# Side-chain changes at a nanobody interface with a HigA family antidote protein

The target is a bacterial HigA family addiction module antidote protein.

Target sequence: MKDLQDMVHGRKTRPAHPGEVISDILEDLEMTQTNFAEILGVSRRTVNEIIQGRRPVTVDMAIRIGKALGNGPQLWLNLQQKVDIWDAIQAHEEDYSKVTTIAS

Starting nanobody, numbered sequentially along the chain: EVQLVESGGGVVQPGGSLRLSCAASGFDIRVSFMYWYRQAAGIERELIASIFARSDIEYADSVKGRFTISRDNSENTMYLQMNSLRAEDTGLYYCVKDVLTGDVLRIAFDVWGQGTLVTVSS

Folding the sequences together gives this model.
Amino acid sequence: MKDLQDMVHGRKTRPAHPGEVISDILEDLEMTQTNFAEILGVSRRTVNEIIQGRRPVTVDMAIRIGKALGNGPQLWLNLQQKVDIWDAIQAHEEDYSKVTTIAS
Amino acid sequence: EVQLVESGGGVVQPGGSLRLSCAASGFDIRVSFMYWYRQAAGIERELIASIFARSDIEYADSVKGRFTISRDNSENTMYLQMNSLRAEDTGLYYCVKDVLTGDVLRIAFDVWGQGTLVTVSS
């Protein structure tokens, strides 16, 4: 249990989904989801589903978003990975707790 | 050209407050992942706070509840409000812009300010 909690850095609440961050950024830029979708070369539905947390940011989308916003793909992949690790641990804690650490 | 200039450091008594500023130029803080680090003499740099957006703010346990990171988008400036300061908060405080481009050591590729000194003296 302690080792799993280290993997989420002692968090007690779910990390922000990348979509929440994108929503904040679009608000600050005064940009619509439709216009952002056009810039990204994807459907408005794709952008909406990411913002609502129903679609993950894939490598393809991280590259598109990172290029459009000028902040690169790695930041977006890191955000998605953080929430994926949290969700996996919350859903499968008992199974993961059975995995023993070999060298420490 | 990307530049970060910290200000607002100084000498303060334990329990006091300071507000640090990080004036950014050459990039838009609205779309940037940014950090505050600090370094006391003889120890490694410590990540104390990060911000990407209003929904993505993190703090080190050592400062949680005492420090608040924020941004003023119109001034392209990041802030660190430091309350209830303690002697162990003494150090050189850096603002940092993340420019991670791959799988190499992240710190080596980030843009750092020159730092602003905070001294908490009893």

All structures and binding effects described here are computed, not measured.

## CDR1 and CDR2 at the acidic helix

The first mutant, A53H, shows a large predicted loss in affinity. Ala53, in the binder's CDR2, rests against Asp24 on an acidic helix of the target. With histidine there, the nanobody cannot be placed reliably, perhaps because an imidazole ring does not fit where a methyl group sits. The starting design remains the parent sequence.

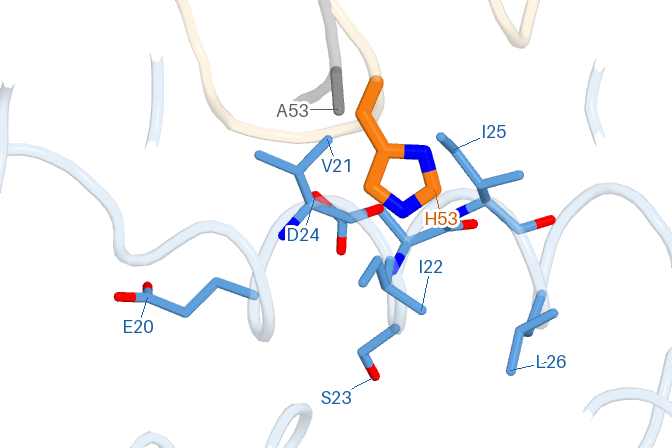
A53H is overlaid on the parent's pose near target Glu20, Val21, Asp24 and Ile25, with the old side chain in gray, the new one in orange and target residues in blue. The close-ups each come from a single predicted structure, whose polar contacts are dashed; the text counts only contacts that most of the models share.

For R30F+S55A, the computed verdict is a large loss. In the parent sequence, Arg30 of CDR1 hydrogen-bonds to the backbone of target Asp28, while Ser55 of CDR2 bonds to target Asp24 through both backbone and hydroxyl. Neither new side chain can donate a hydrogen bond, which may explain why no dependable complex emerges. The two effects cannot be separated, and both changes are dropped.

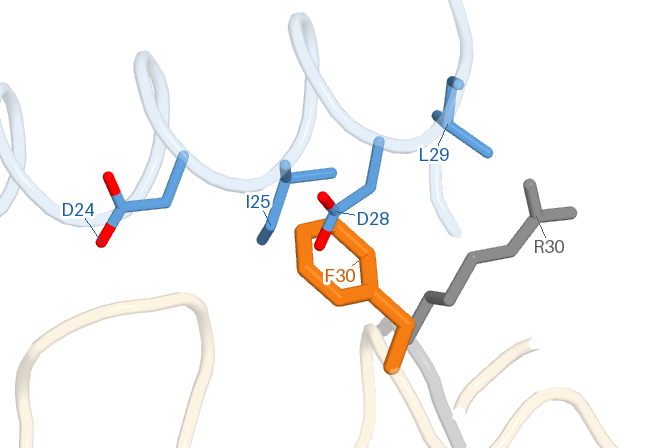
R30F is overlaid on the parent's pose beside target Asp24, Ile25, Asp28 and Leu29.

## CDR3 and the hydrophobic patch

Our model suggests that F109E enhances recognition of the target. Neither phenylalanine nor glutamate makes a lasting target contact from this CDR3 position, so the contacts do not explain the gain. The mutant becomes the parent sequence.

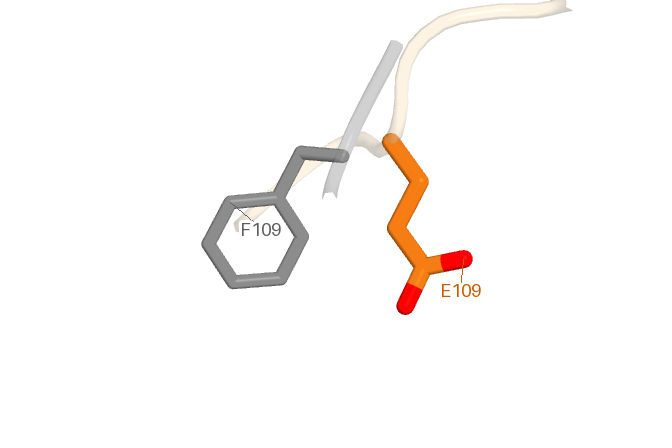
F109E is shown with no target residue near enough to draw.

With F52W, predicted affinity falls sharply. Phe52 of CDR2 lies in a hydrophobic patch formed by target Val21 and Ile25 on one helix and Leu75, Trp76 and Leu79 on another. Tryptophan is also aromatic, yet gives no credible binding arrangement, suggesting that its larger ring system overfills the site. Phe52 stays.

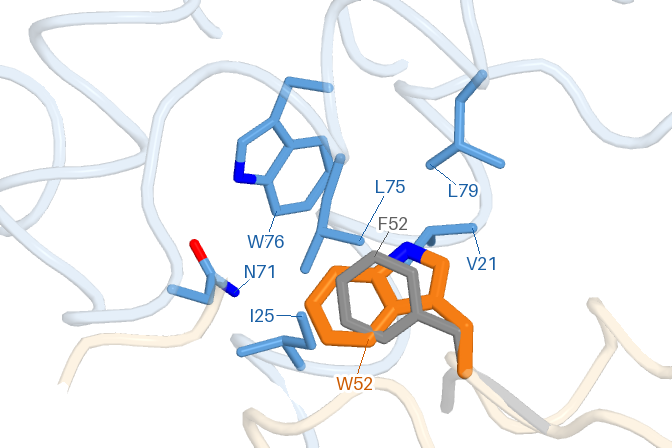
F52W is overlaid on the parent's pose among target Val21, Ile25, Leu75, Trp76 and Leu79.

The computed verdict on E58F+L100N is neutral. Glu58 of CDR2 touches target Met7 and forms salt bridges with target Arg11 and Lys82, whereas phenylalanine only grazes Arg11. In CDR3, Leu100 lies against target Asn71, Gly72 and Leu75; asparagine keeps the Asn71 contact and makes a main-chain hydrogen bond with Leu75. Binder Ala53 also reaches target Val21. Gains and losses may cancel, and the pair is not carried forward.

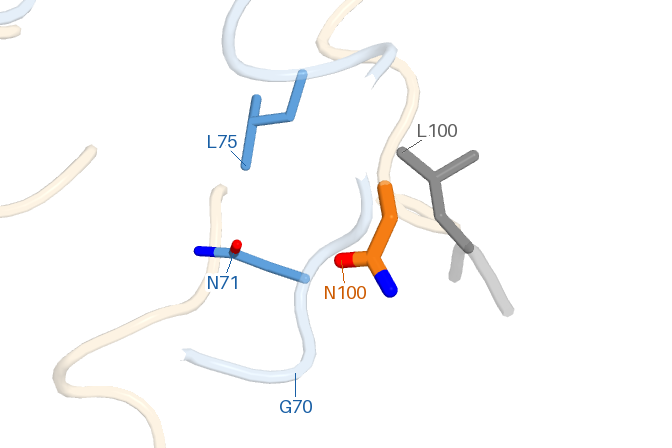
L100N is shown near target Gly70, Asn71 and Leu75, with the old binder overlaid on the new pose.

L100N alone is predicted to improve recognition. Of the leucine's contacts, Asn100 retains only target Asn71, and binder Asp56 loses its salt bridge to target Lys82. However, the nanobody now engages the target's N-terminus: binder Phe33 meets target Met1, binder Tyr35 hydrogen-bonds to the backbone of target Lys2, and framework Leu47 leans on that same lysine. The benefit may therefore be indirect. Comparison with the preceding mutant implies that E58F is costly, plausibly through its lost salt bridges. L100N joins the parent sequence.

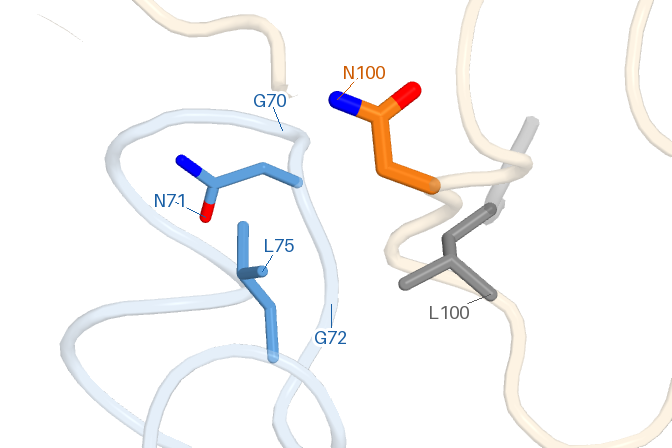
L100N is shown beside target Gly70, Asn71, Gly72 and Leu75.

## Around target Asp24, Lys2 and Lys82

A53H, made in this updated parent sequence, produces a large predicted loss in affinity. Binder Ala53 still sits against target Asp24, and histidine again leaves the binding mode unresolved. The CDR3 changes apparently do nothing to relieve the presumed crowding, and alanine is retained.

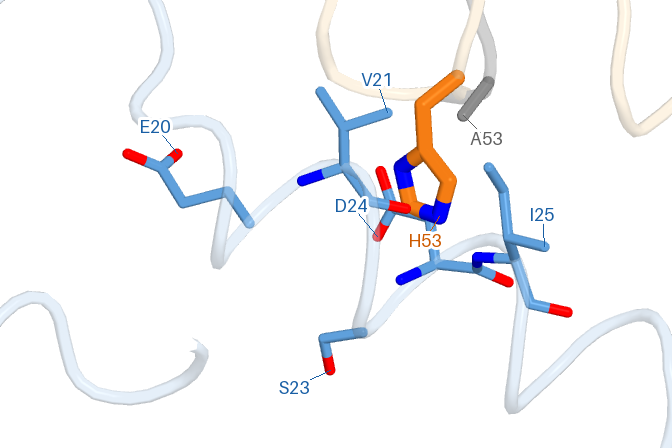
A53H is overlaid on the parent's pose near target Glu20, Val21, Ser23, Asp24 and Ile25.

For Y35D, the prediction is a loss. Tyr35 of CDR1 both rests on target Lys2 and hydrogen-bonds to its backbone. Aspartate might seem a natural partner for lysine, but it makes no persistent contact, probably because it is too short. Binder Phe33 and Leu47 also release target Met1 and Lys2, respectively, suggesting that the tyrosine helps hold the N-terminus in place. The change is discarded.

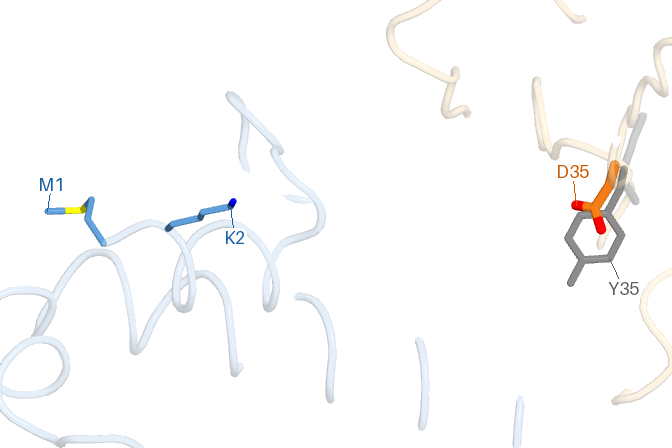
Y35D is shown with target Met1 and Lys2.

Our model suggests that S50K hinders recognition. Ser50 of CDR2 only brushes target Leu4, whereas the longer lysine brings a positive charge close to target Lys82. Repulsion is a likely cause, and the lost contact between binder Leu47 and target Lys2 may add to it. The parent sequence keeps serine.

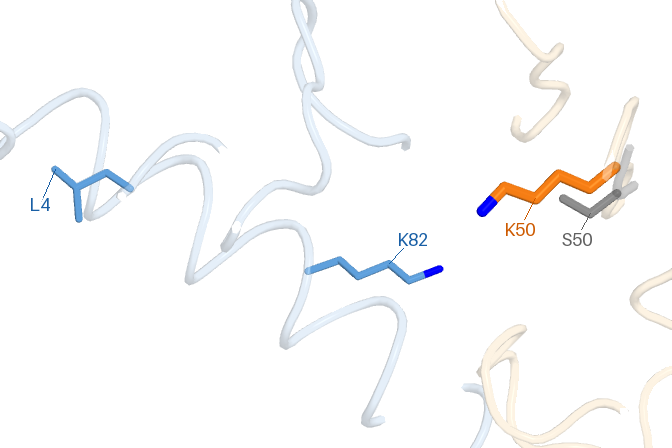
S50K is shown with target Leu4 and Lys82.

Mutant F33R+R54N shows a steep drop in computed affinity. Phe33 of CDR1 contacts target Met1 and Leu75, while arginine there approaches the like-charged target Lys82. Arg54 of CDR2 lies along the acidic helix, forming salt bridges with target Asp24, Glu27 and Asp28; neutral asparagine preserves only a backbone hydrogen bond to Asp24. Positive charge is thus added where it may be repelled and removed where it has partners. Either change could dominate, and neither is kept.

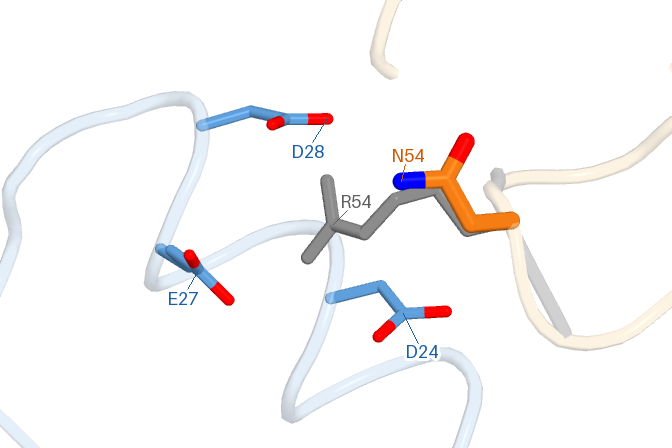
R54N is shown against target Asp24, Glu27 and Asp28.

## The rim of the interface

The modelled verdict on T101S is neutral. Thr101 of CDR3 skims the target from Gly70 to Pro73, and serine stays lightly in touch with Gly70 and Gly72. The threonine's extra methyl group seems to contribute little at so loose a contact. The parent sequence is unchanged.

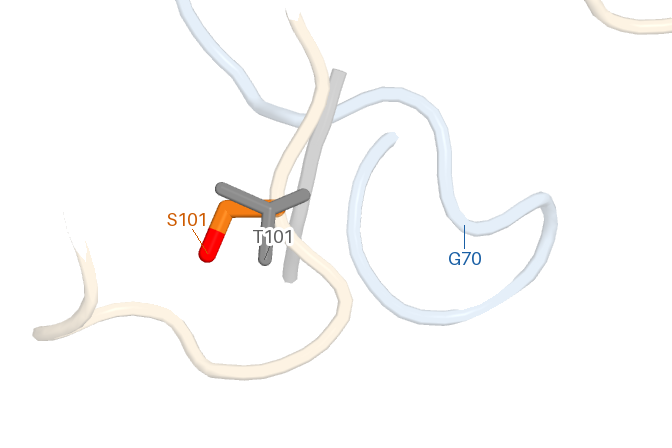
T101S is shown next to target Gly70.

Y59M is predicted to leave recognition about the same. Tyrosine and methionine both make only glancing contact with target Leu4 from this CDR2 position. Elsewhere, binder Thr101 gains a main-chain hydrogen bond with target Gly72, while binder Glu58 loses its salt bridge to target Lys82. These shifts may offset each other, and Tyr59 stays.

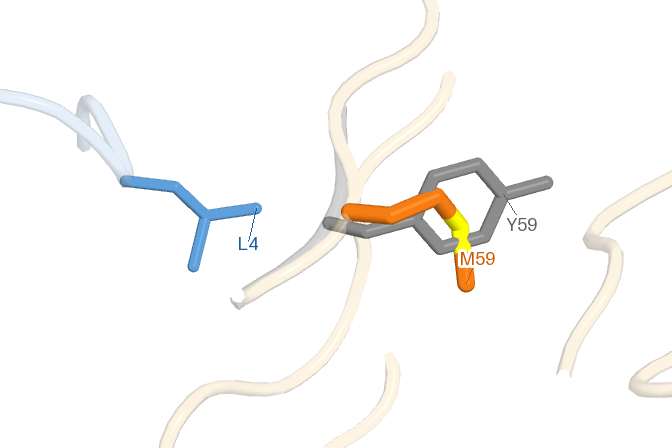
Y59M is shown next to target Leu4.

## The loops facing the target helices

S55E brings a large loss in predicted affinity. Ser55 of CDR2 sits against target Glu20 and hydrogen-bonds to target Asp24 through backbone and side chain. Glutamate holds no stable contact, and the nanobody adopts a different pose. A longer, negative side chain is probably unwelcome beside these carboxylates, and it cannot replace the hydroxyl as a donor. Serine is retained.

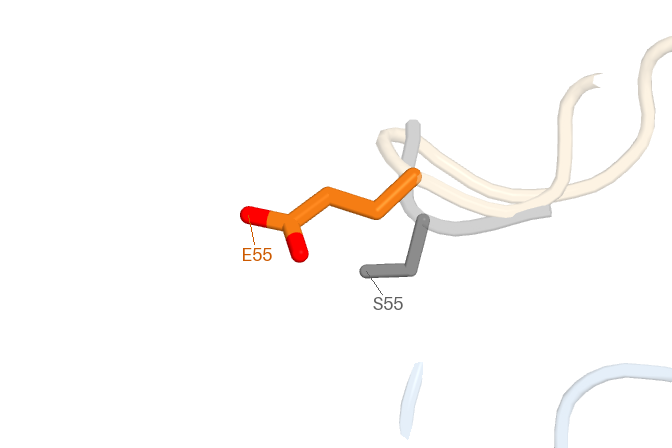
S55E is shown with the old binder overlaid on the new pose and no target residue near enough to draw.

For F33L+V99G, the computed verdict is a gain. Where binder Phe33 contacts target Met1 and Leu75, leucine only just reaches Leu75, and CDR3 position 99 has no consistent target contact before or after. The new interactions lie elsewhere: binder Asp56 recovers its salt bridge with target Lys82, and binder Thr101 forms a main-chain hydrogen bond with target Gly72. Smaller residues may let the loops settle more favorably, although neither change can be credited alone. Both enter the parent sequence.

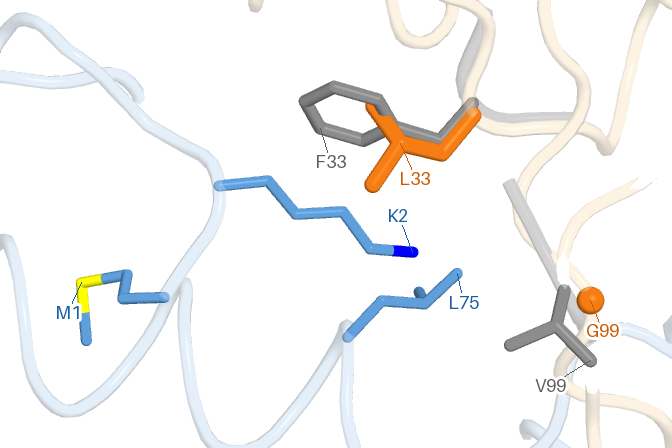
F33L+V99G is shown with target Met1, Lys2 and Leu75.

Our model suggests that A53F strongly hinders recognition. The ring keeps the alanine's contact with target Asp24 and adds target Val21, but nearby interactions suffer. Binder Arg30 no longer rests on target Asp28, binder Arg54 loses its backbone hydrogen bond to target Asp24, and binder Ser55 leaves target Glu20. The added bulk appears to wedge the loops away from the helix, and the change is dropped.

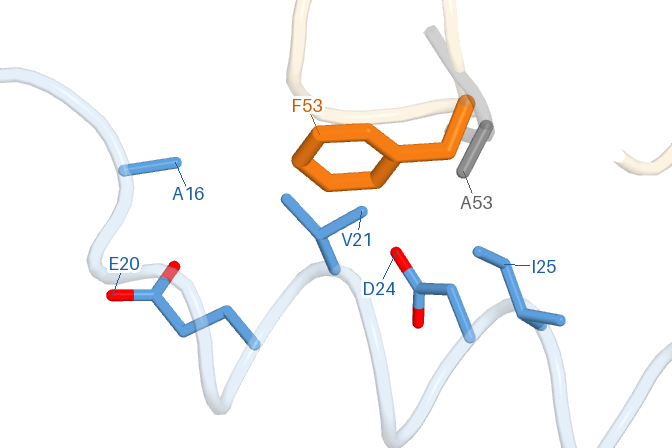
A53F is shown among target Ala16, Glu20, Val21, Asp24 and Ile25.

Mutant L33W has much lower predicted affinity. In place of the leucine's light touch on target Leu75, tryptophan lies against target Pro15, Leu79 and Lys82, with the nanobody in a different pose. The indole presumably finds room only by displacing a more favorable arrangement. Leu33 remains.

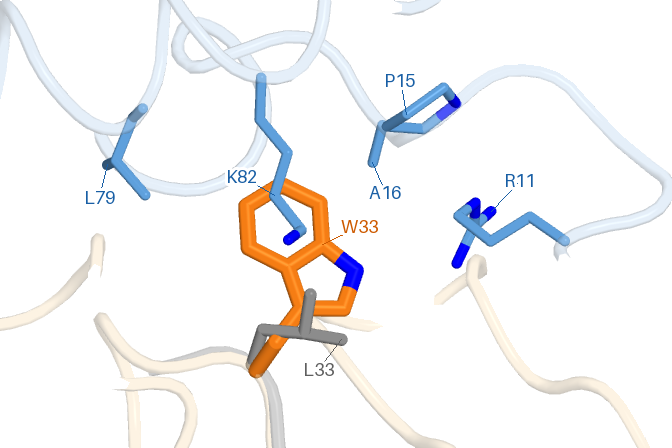
L33W is shown near target Arg11, Pro15, Ala16, Leu79 and Lys82, with the old binder overlaid on the new pose.

The computed verdict on A53M is a large loss. Binder Ala53 touches only target Asp24, whereas methionine also reaches target Val21, Ile25 and Asp28. These added contacts do not themselves explain the result, but together with histidine and phenylalanine they point to a size limit that even a flexible side chain cannot evade. Alanine is kept.

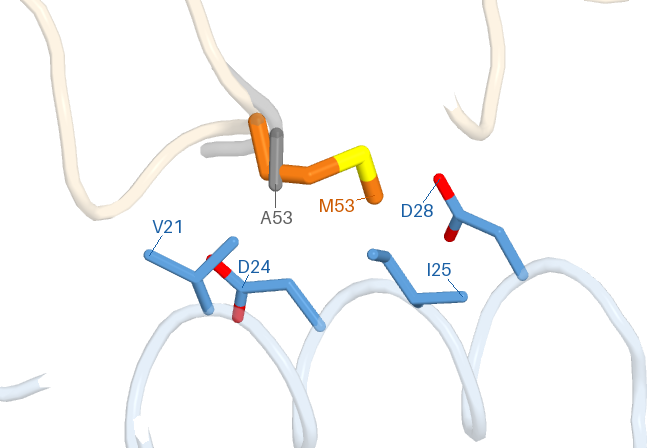
A53M is shown among target Val21, Asp24, Ile25 and Asp28.

## The interface as a whole

The best design carries F33L+V99G+L100N+F109E and is predicted to bind far better than the start, with a confidently modelled interface.

Its sequence is: EVQLVESGGGVVQPGGSLRLSCAASGFDIRVSLMYWYRQAAGIERELIASIFARSDIEYADSVKGRFTISRDNSENTMYLQMNSLRAEDTGLYYCVKDGNTGDVLRIAEDVWGQGTLVTVSS

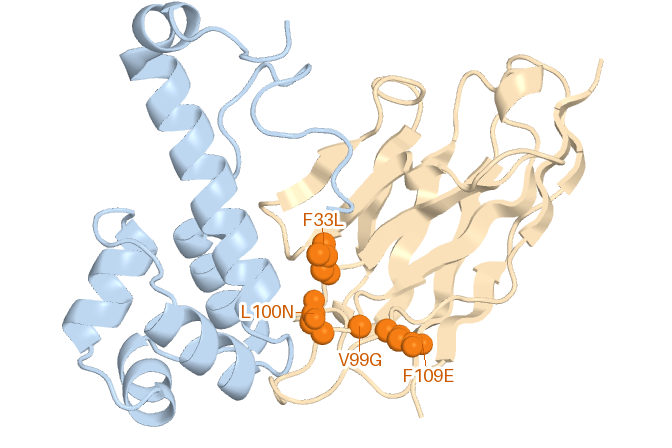
The final complex is shown with the target in pale blue, the binder in pale orange and side chains that differ from the start as orange spheres.

The predictions favor a binder centred on CDR2. Phe52 fills the target's hydrophobic patch, a small Ala53 fits against the acidic helix, positive Arg54 pairs with that helix's carboxylates, and Ser55 donates hydrogen bonds to target Asp24. Acidic binder residues Asp56 and Glu58 complement target Lys82, with Glu58 also reaching target Arg11. Around this core, binder Arg30 and Val31 hydrogen-bond to target Asp28 and Asn71, respectively, while binder Tyr35, Leu47, Asp98 and Asp110 hold target Lys2 through packing and salt bridges.

The predictions also favor binder Asn100, Glu109 and the pairing of Leu33 with Gly99, although none makes a prominent contact in the final complex. Binder positions 59 and 101 tolerate the changes tried. The features to avoid in the binder are bulk at 53, tryptophan at 33 or 52, negative charge at 35 or 55, and positive charge near target Lys82.